User: What surface does this antibody Fv cover on its target, a DUF5076 domain-containing protein?
Target: MKQQPIPEAAIEDEQAVEMLRVWIAKRRLHASIKIGMYRENKTVSIDEERAWGIILADTARHVSVALRDGYGLDAQDCLVAIRESFLKELDAPTSKADGTFVKKH
Starting Fv: VH: QVQLVQSGAEVKKPGASVKVSCKASGFTGNIYPIHWVRQAPGQRLEWMGWIIPSLGKTIYDAKFQGRVTITRDTSASTAYMELSSLRSEDTAVYYCARRQDNRPGISVWGQGTLVTVSS VL: DIVMTQSPDSLAVSLGERATINCKSSQSLEGPYLYFNYLAWYQQKPGQPPKLLIYWAADRYSGVPDRFSGSGSGTDFTLTISSLQAEDVAVYYCKQSEKGYTFGGGTKVEIK

Co-folded model of the target and the binder:
Amino acid sequence: MKQQPIPEAAIEDEQAVEMLRVWIAKRRLHASIKIGMYRENKTVSIDEERAWGIILADTARHVSVALRDGYGLDAQDCLVAIRESFLKELDAPTSKADGTFVKKH
Amino acid sequence: QVQLVQSGAEVKKPGASVKVSCKASGFTGNIYPIHWVRQAPGQRLEWMGWIIPSLGKTIYDAKFQGRVTITRDTSASTAYMELSSLRSEDTAVYYCARRQDNRPGISVWGQGTLVTVSS
Amino acid sequence: DIVMTQSPDSLAVSLGERATINCKSSQSLEGPYLYFNYLAWYQQKPGQPPKLLIYWAADRYSGVPDRFSGSGSGTDFTLTISSLQAEDVAVYYCKQSEKGYTFGGGTKVEIK
Repeated sequence: MKQQPIPEAAIEDEQAVEMLRVWIAKRRLHASIKIGMYRENKTVSIDEERAWGIILADTARHVSVALRDGYGLDAQDCLVAIRESFLKELDAPTSKADGTFVKKH
Repeated sequence: QVQLVQSGAEVKKPGASVKVSCKASGFTGNIYPIHWVRQAPGQRLEWMGWIIPSLGKTIYDAKFQGRVTITRDTSASTAYMELSSLRSEDTAVYYCARRQDNRPGISVWGQGTLVTVSS
Repeated sequence: DIVMTQSPDSLAVSLGERATINCKSSQSLEGPYLYFNYLAWYQQKPGQPPKLLIYWAADRYSGVPDRFSGSGSGTDFTLTISSLQAEDVAVYYCKQSEKGYTFGGGTKVEIK
């Protein structure tokens, strides 16, 4: 089974944690999600929902940079398109979300 | 069961070098850093550096830069820490340590190696 | 460099009573992303390597009893042992990992 490589920063940081793993399998999107990291740690000042909003937005920025670097597309145009598609899908889903989650504990 | 097993105690004279080994076993792979940390008698723990065994990449604390060399032998699953130009204040227990494969935090520690530097 | 200061240097507590150990950093340990505090707590008994108790300021490592808890953020952190047991006699160290790695000076916990 071939997986995406672990980023070097995640290798070097002994406190790194995998938050999300996404697969397209059995004709659907499947995800493993680590949930509770923010909700269960009382020292963290951001709530779980807002933290996930930031994680997903930064992932979108990484995708748009990858499209620029790999295919010569304009990164800002890509990000606008990703944002538009994301919002439309949230409002009117075209697919069922399947997945499991792993609590922090 | 994961473990780090270190080489035995050493007695050295000032100006000499010492090389401590750290053999890893039970881990799924060798992609995570092995850290070296020392503790002089009655003193706090002091981080020295790390090596990523699969890549050979090293980082050293500024205090030890130029005197410490961390290496590895991937075929033997062993990391080494060599400290040169030894002084009496280098007398300490030297530890290697790393994370578990699937959990954050530096939780797996070697048993420690006492290095005594005396004239 | 981040300076880590622990207090008290030593602490005597009766069995079953609460022990409180403080750790202060010269710079914020709150990460710039996702707001986790890069602060860990270790227990060390004579002749033994350190044992990881708490990471991210408040998360107990696997197998660590519930009587150990971490709190605080930014520059001020606390390790609490809610009901001291005989096996908890040790020296406790905080460690920062926001910029490099720095341990505190230690707090020796004894039975009163």

Reply: The heavy chain (HC) meets an acidic stretch around target E8, I11, E12 and E14. The light chain (LC) also reaches E14 and Q15, and covers the M37 to I46 region and a helix bearing I54 and D58. Numbering is sequential along each chain, and residues without a chain label are the target's. All structures and binding outcomes here are computed predictions, not measurements.

User: Does LC Y55D compromise recognition of the target?

Reply: No, predicted recognition improves. The framework tyrosine only grazes Q15, whereas aspartate hydrogen-bonds to it, which may outweigh a lost salt bridge between LC K95 and E14. This variant becomes the parent sequence.

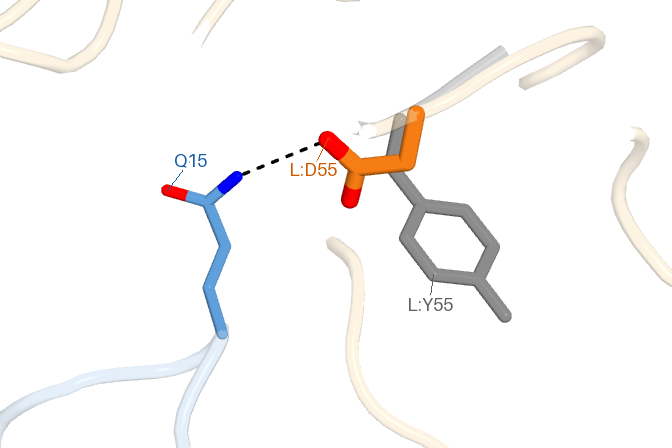
LC Y55D beside target Q15, with the old side chain gray, the new one orange and target residues blue. Dashes in these pictures mark polar contacts in a single prediction; the description keeps to bonds found in a majority of the models.

User: Does the antibody bind better with LC R60W?

Reply: No, predicted binding is about the same. This CDR-L2 arginine only brushes H105, and tryptophan finds no lasting partner. The parent sequence stays.

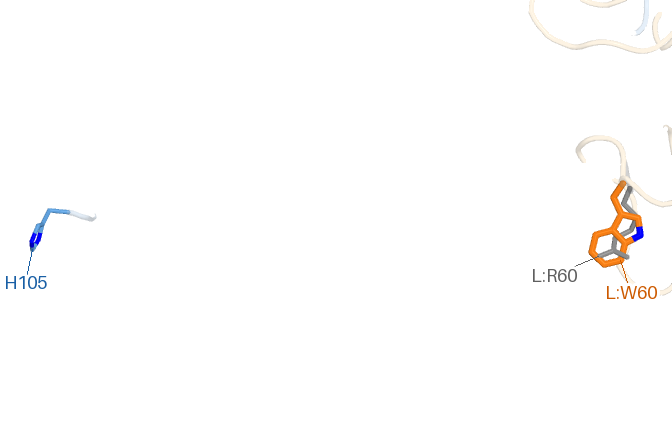
LC R60W with target H105.

User: Where does the variant with LC P32S and LC Y35R land relative to the parent sequence?

Reply: On par in the predictions, so neither is kept. In CDR-L1, LC 32 makes no stable contact either way. LC 35 trades packing against I46 for a glancing touch on V44 and S45.

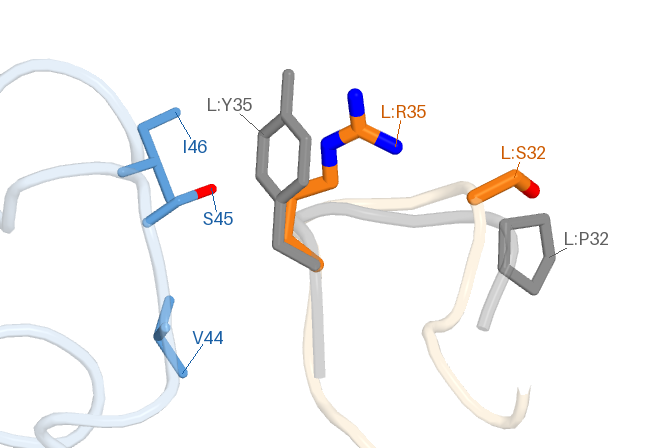
LC P32S and LC Y35R with target V44, S45 and I46.

User: Is the variant with HC W50H, LC Y35Q, LC F36I and LC W56N predicted to be the better binder?

Reply: No, it is predicted to be far worse and is dropped. Four aromatic side chains are replaced: HC W50 against E12, LC Y35 against I46, LC F36 against M37, Y38 and V44, and LC W56 against Q15, V17 and M37. Lost packing is a plausible cause, but the variant cannot be placed reliably on the target, and no single mutation can be blamed.

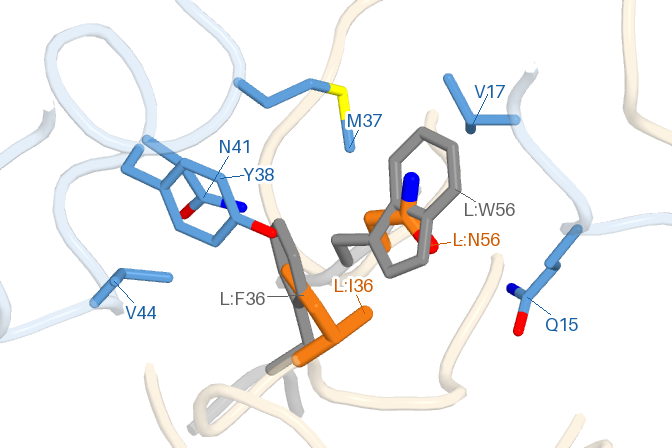
LC W56N and LC F36I with target Q15, V17, M37, Y38, N41 and V44.

User: If the antibody carried LC Y33L, would binding get stronger?

Reply: No, it is expected to weaken, so tyrosine stays. Leucine still rests against I54 but gives up the packing and hydrogen bond with D58, while neighboring LC L34 loses I54 and I55. This suggests D58 favors a polar partner.

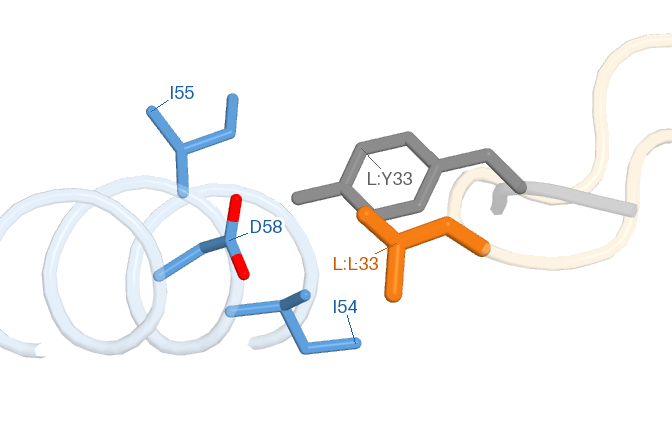
LC Y33L with target I54, I55 and D58.

User: How would binding shift with LC Y33R, LC F36L, LC A40L and LC D59F?

Reply: It is predicted to strengthen, and all four enter the parent sequence. LC R33 forms a salt bridge with D58, though close to the positive R61. LC L36 preserves the packing against M37, Y38 and V44, and LC L40 reaches Q15, where alanine has no steady contact. LC F59 exchanges a hydrogen bond to N41 and a salt bridge with K104 for packing across M37, E40, N41 and H105. Charge pairing and added nonpolar contact may both help, but their shares cannot be separated.

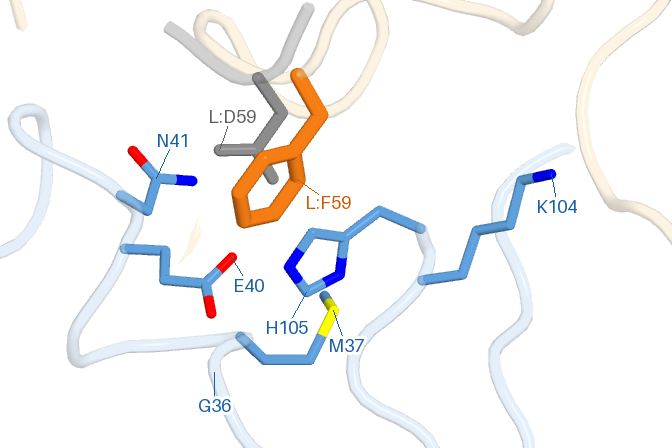
LC D59F with target M37, E40, N41, K104 and H105.

User: Do LC Y35T and LC S97L compromise recognition?

Reply: No, predicted recognition is essentially unaffected. LC 35 swaps packing against I46 for a hydrogen bond to the S45 backbone, while LC 97 in CDR-L3 swaps its hydrogen bond to Q15 for packing against E14 and Q15. The trades may balance, and neither is kept.

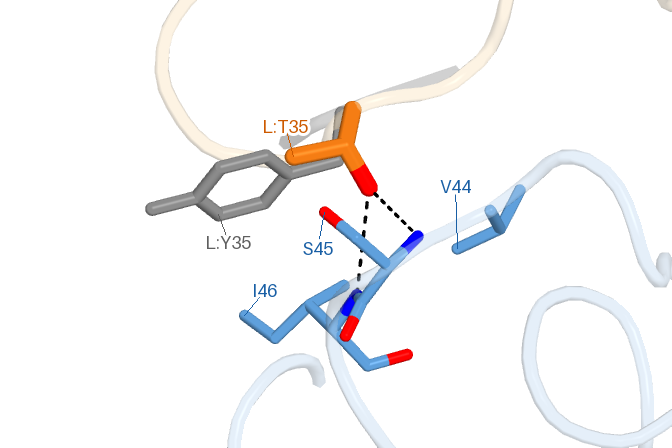
LC Y35T with target V44, S45 and I46.

User: Does the antibody bind better with HC W50Y, HC I106L, LC L34D and LC S97Y?

Reply: No, predicted binding is worse, and the parent sequence stands. HC Y50 scarcely reaches E12, while HC L106 still lies against E14. LC Y97 packs against Q15 without serine's hydrogen bond. LC D34 loses I54, and LC R33 loses its salt bridge. An acid near D58 may be unwelcome, although any of the four could contribute.

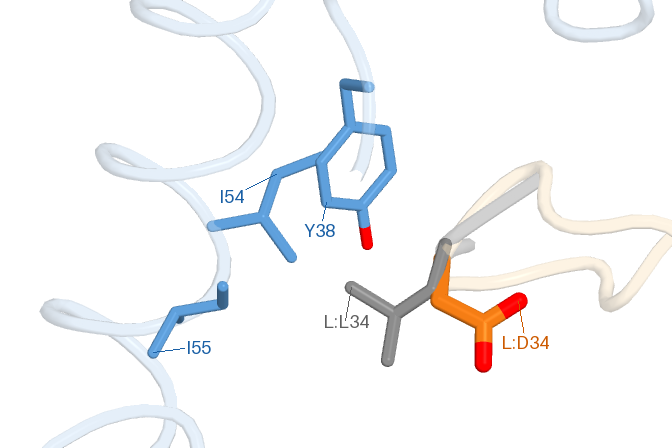
LC L34D with target Y38, I54 and I55.

User: Where does HC R103K land relative to the parent sequence?

Reply: Level with it in predicted binding, so arginine stays. This CDR-H3 arginine sits near the like-charged K104, whereas lysine has no settled contact. Any repulsion relieved seems unimportant.

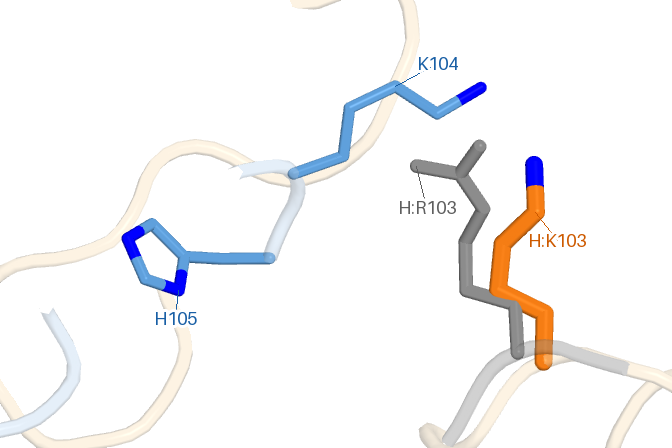
HC R103K with target K104 and H105.

User: Is the variant with HC I106H, LC L34Y, LC N37K and LC D55N predicted to be the better binder?

Reply: No, it is predicted to be worse and is set aside. HC H106 loses the packing against E14, and LC K37 bonds to the backbone of T43 but no longer its side chain. LC N55 still bonds to Q15, and LC Y34 adds contacts with Y38, I55 and D58. The losses may outweigh these gains, but the contacts single out no cause.

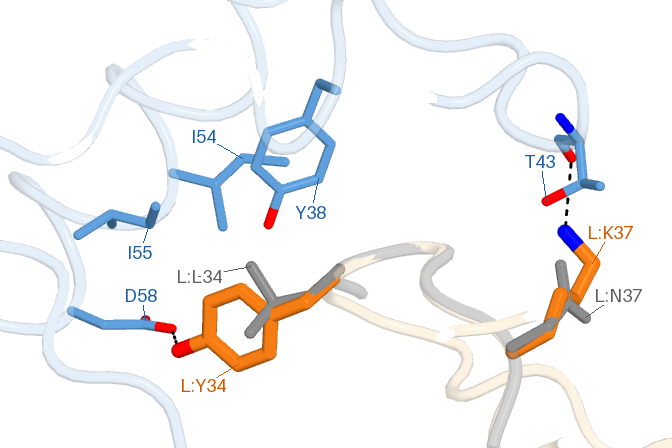
LC L34Y and LC N37K with target Y38, T43, I54, I55 and D58.

User: If the antibody carried LC Y35R and LC D55Y, would binding get stronger?

Reply: Yes, it is predicted to, and both join the parent sequence. LC R35 keeps the packing against I46, while the restored LC Y55 gives up the hydrogen bond to Q15. Meanwhile E14 gains packing from LC L40 and hydrogen bonds from LC Y42 and the HC I106 backbone, which may explain the improvement. Earlier, aspartate is favored at LC 55 and a variant carrying LC Y35R is neutral, so the surrounding sequence appears to matter.

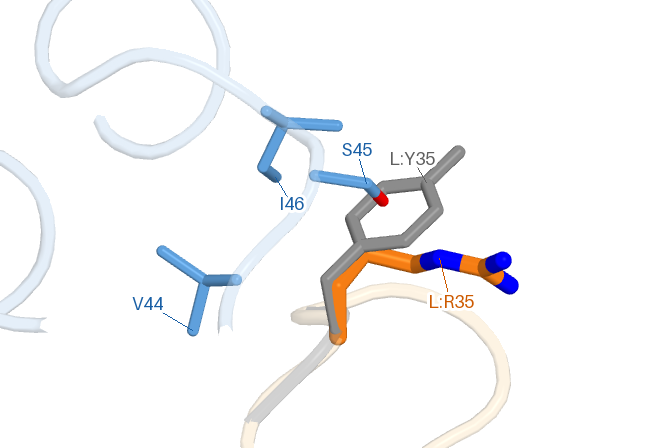
LC Y35R with target V44, S45 and I46.

User: How would binding shift with HC I52Y and HC I106M?

Reply: It is expected to weaken, so both isoleucines stay. HC 52 in CDR-H2 still meets I11 and HC 106 still meets E14, but the latter's backbone hydrogen bond disappears. HC Y32 also loses I11, and LC L36 loses V44. The new shapes may disturb the fit, despite hydrogen bonds gained elsewhere.

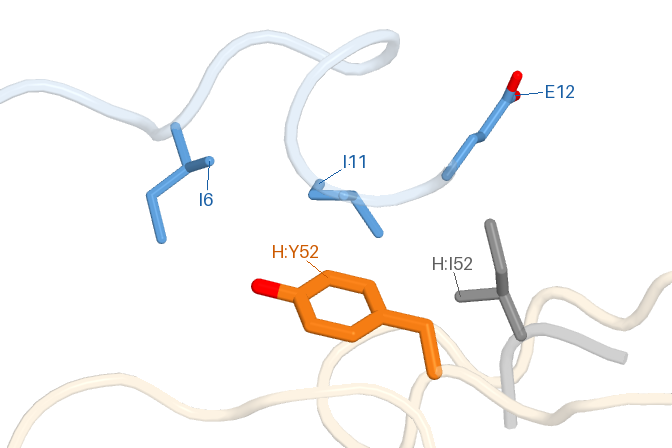
HC I52Y with target I6, I11 and E12.

User: Do HC I52V and LC R33Y compromise recognition?

Reply: Yes, predicted recognition suffers, and neither is kept. HC V52 still contacts I11. LC Y33 packs along the helix and hydrogen-bonds to D58, but the salt bridge goes, as do the contacts of LC R35 with I46 and LC N37 with the T43 backbone. Arginine may suit this loop better, though the smaller valine could also matter.

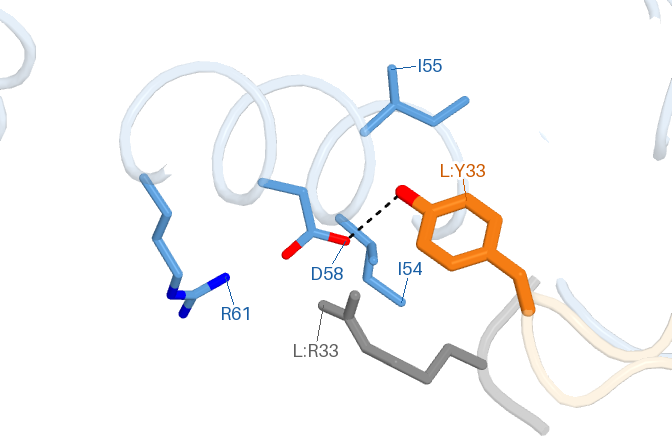
LC R33Y with target I54, I55, D58 and R61.

User: Does the antibody bind better with LC A58S?

Reply: No, modelled binding is about the same, and alanine stays. Packing against N41 becomes a hydrogen bond to it, apparently an even exchange for CDR-L2.

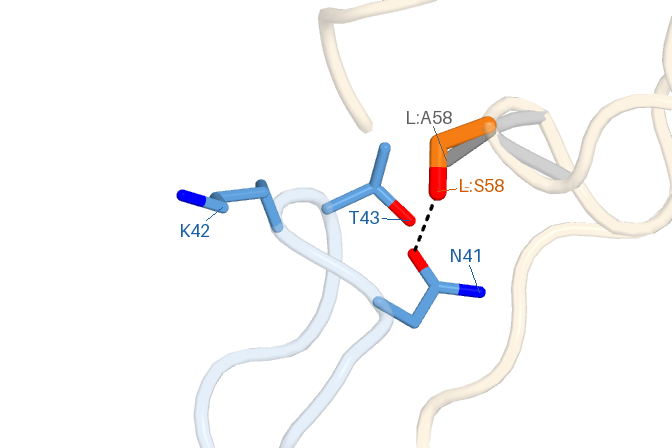
LC A58S with target N41, K42 and T43.

User: Where does HC W50F land relative to the parent sequence?

Reply: It is predicted to be on par and is not adopted. Phenylalanine lies against E12 as tryptophan does, so a smaller nonpolar ring seems sufficient.

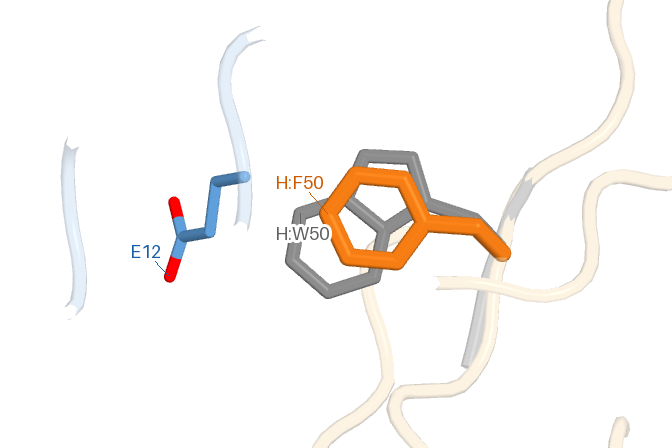
HC W50F with target E12.

User: Which design is best overall?

Reply: The one carrying LC Y33R, LC Y35R, LC F36L, LC A40L and LC D59F, with LC 55 back to tyrosine and HC unchanged. It is predicted to bind far better than the start, with a confidently modelled interface.
Final Fv: VH: QVQLVQSGAEVKKPGASVKVSCKASGFTGNIYPIHWVRQAPGQRLEWMGWIIPSLGKTIYDAKFQGRVTITRDTSASTAYMELSSLRSEDTAVYYCARRQDNRPGISVWGQGTLVTVSS VL: DIVMTQSPDSLAVSLGERATINCKSSQSLEGPRLRLNYLLWYQQKPGQPPKLLIYWAAFRYSGVPDRFSGSGSGTDFTLTISSLQAEDVAVYYCKQSEKGYTFGGGTKVEIK

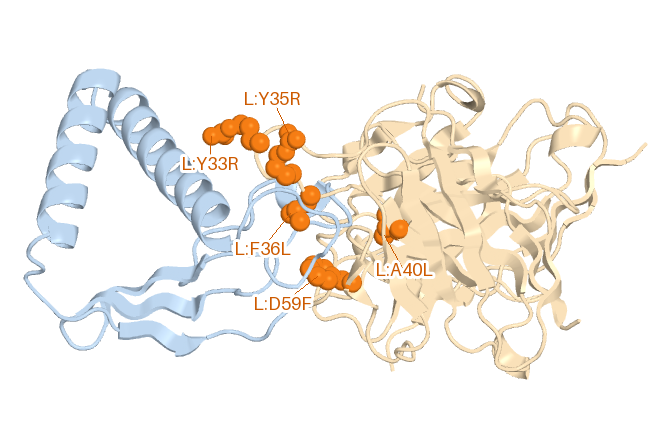
The final complex, with the target pale blue, the binder pale orange and side chains that differ from the start as orange spheres.

User: What does this target want from a binder?

Reply: The predictions favor positive partners for its acids: LC R33 for D58, HC K57 for E8 and E12, and LC K95 for E14, although the lysines are never varied. They favor nonpolar packing around M37 from LC L36, LC W56 and LC F59, against I54 from LC L34, and on I11 and E12 from HC I52 and a ring at HC 50. Around E14 and Q15, aliphatic HC I106 and LC L40 sit alongside hydrogen bonds. LC 35, LC 58, LC 60 and HC 103 tolerate some change.

They disfavor leucine at LC 33 and replacing several interface aromatics at once. Changes at HC 52, HC 106 and LC 34 warrant caution, though they appear only in combinations.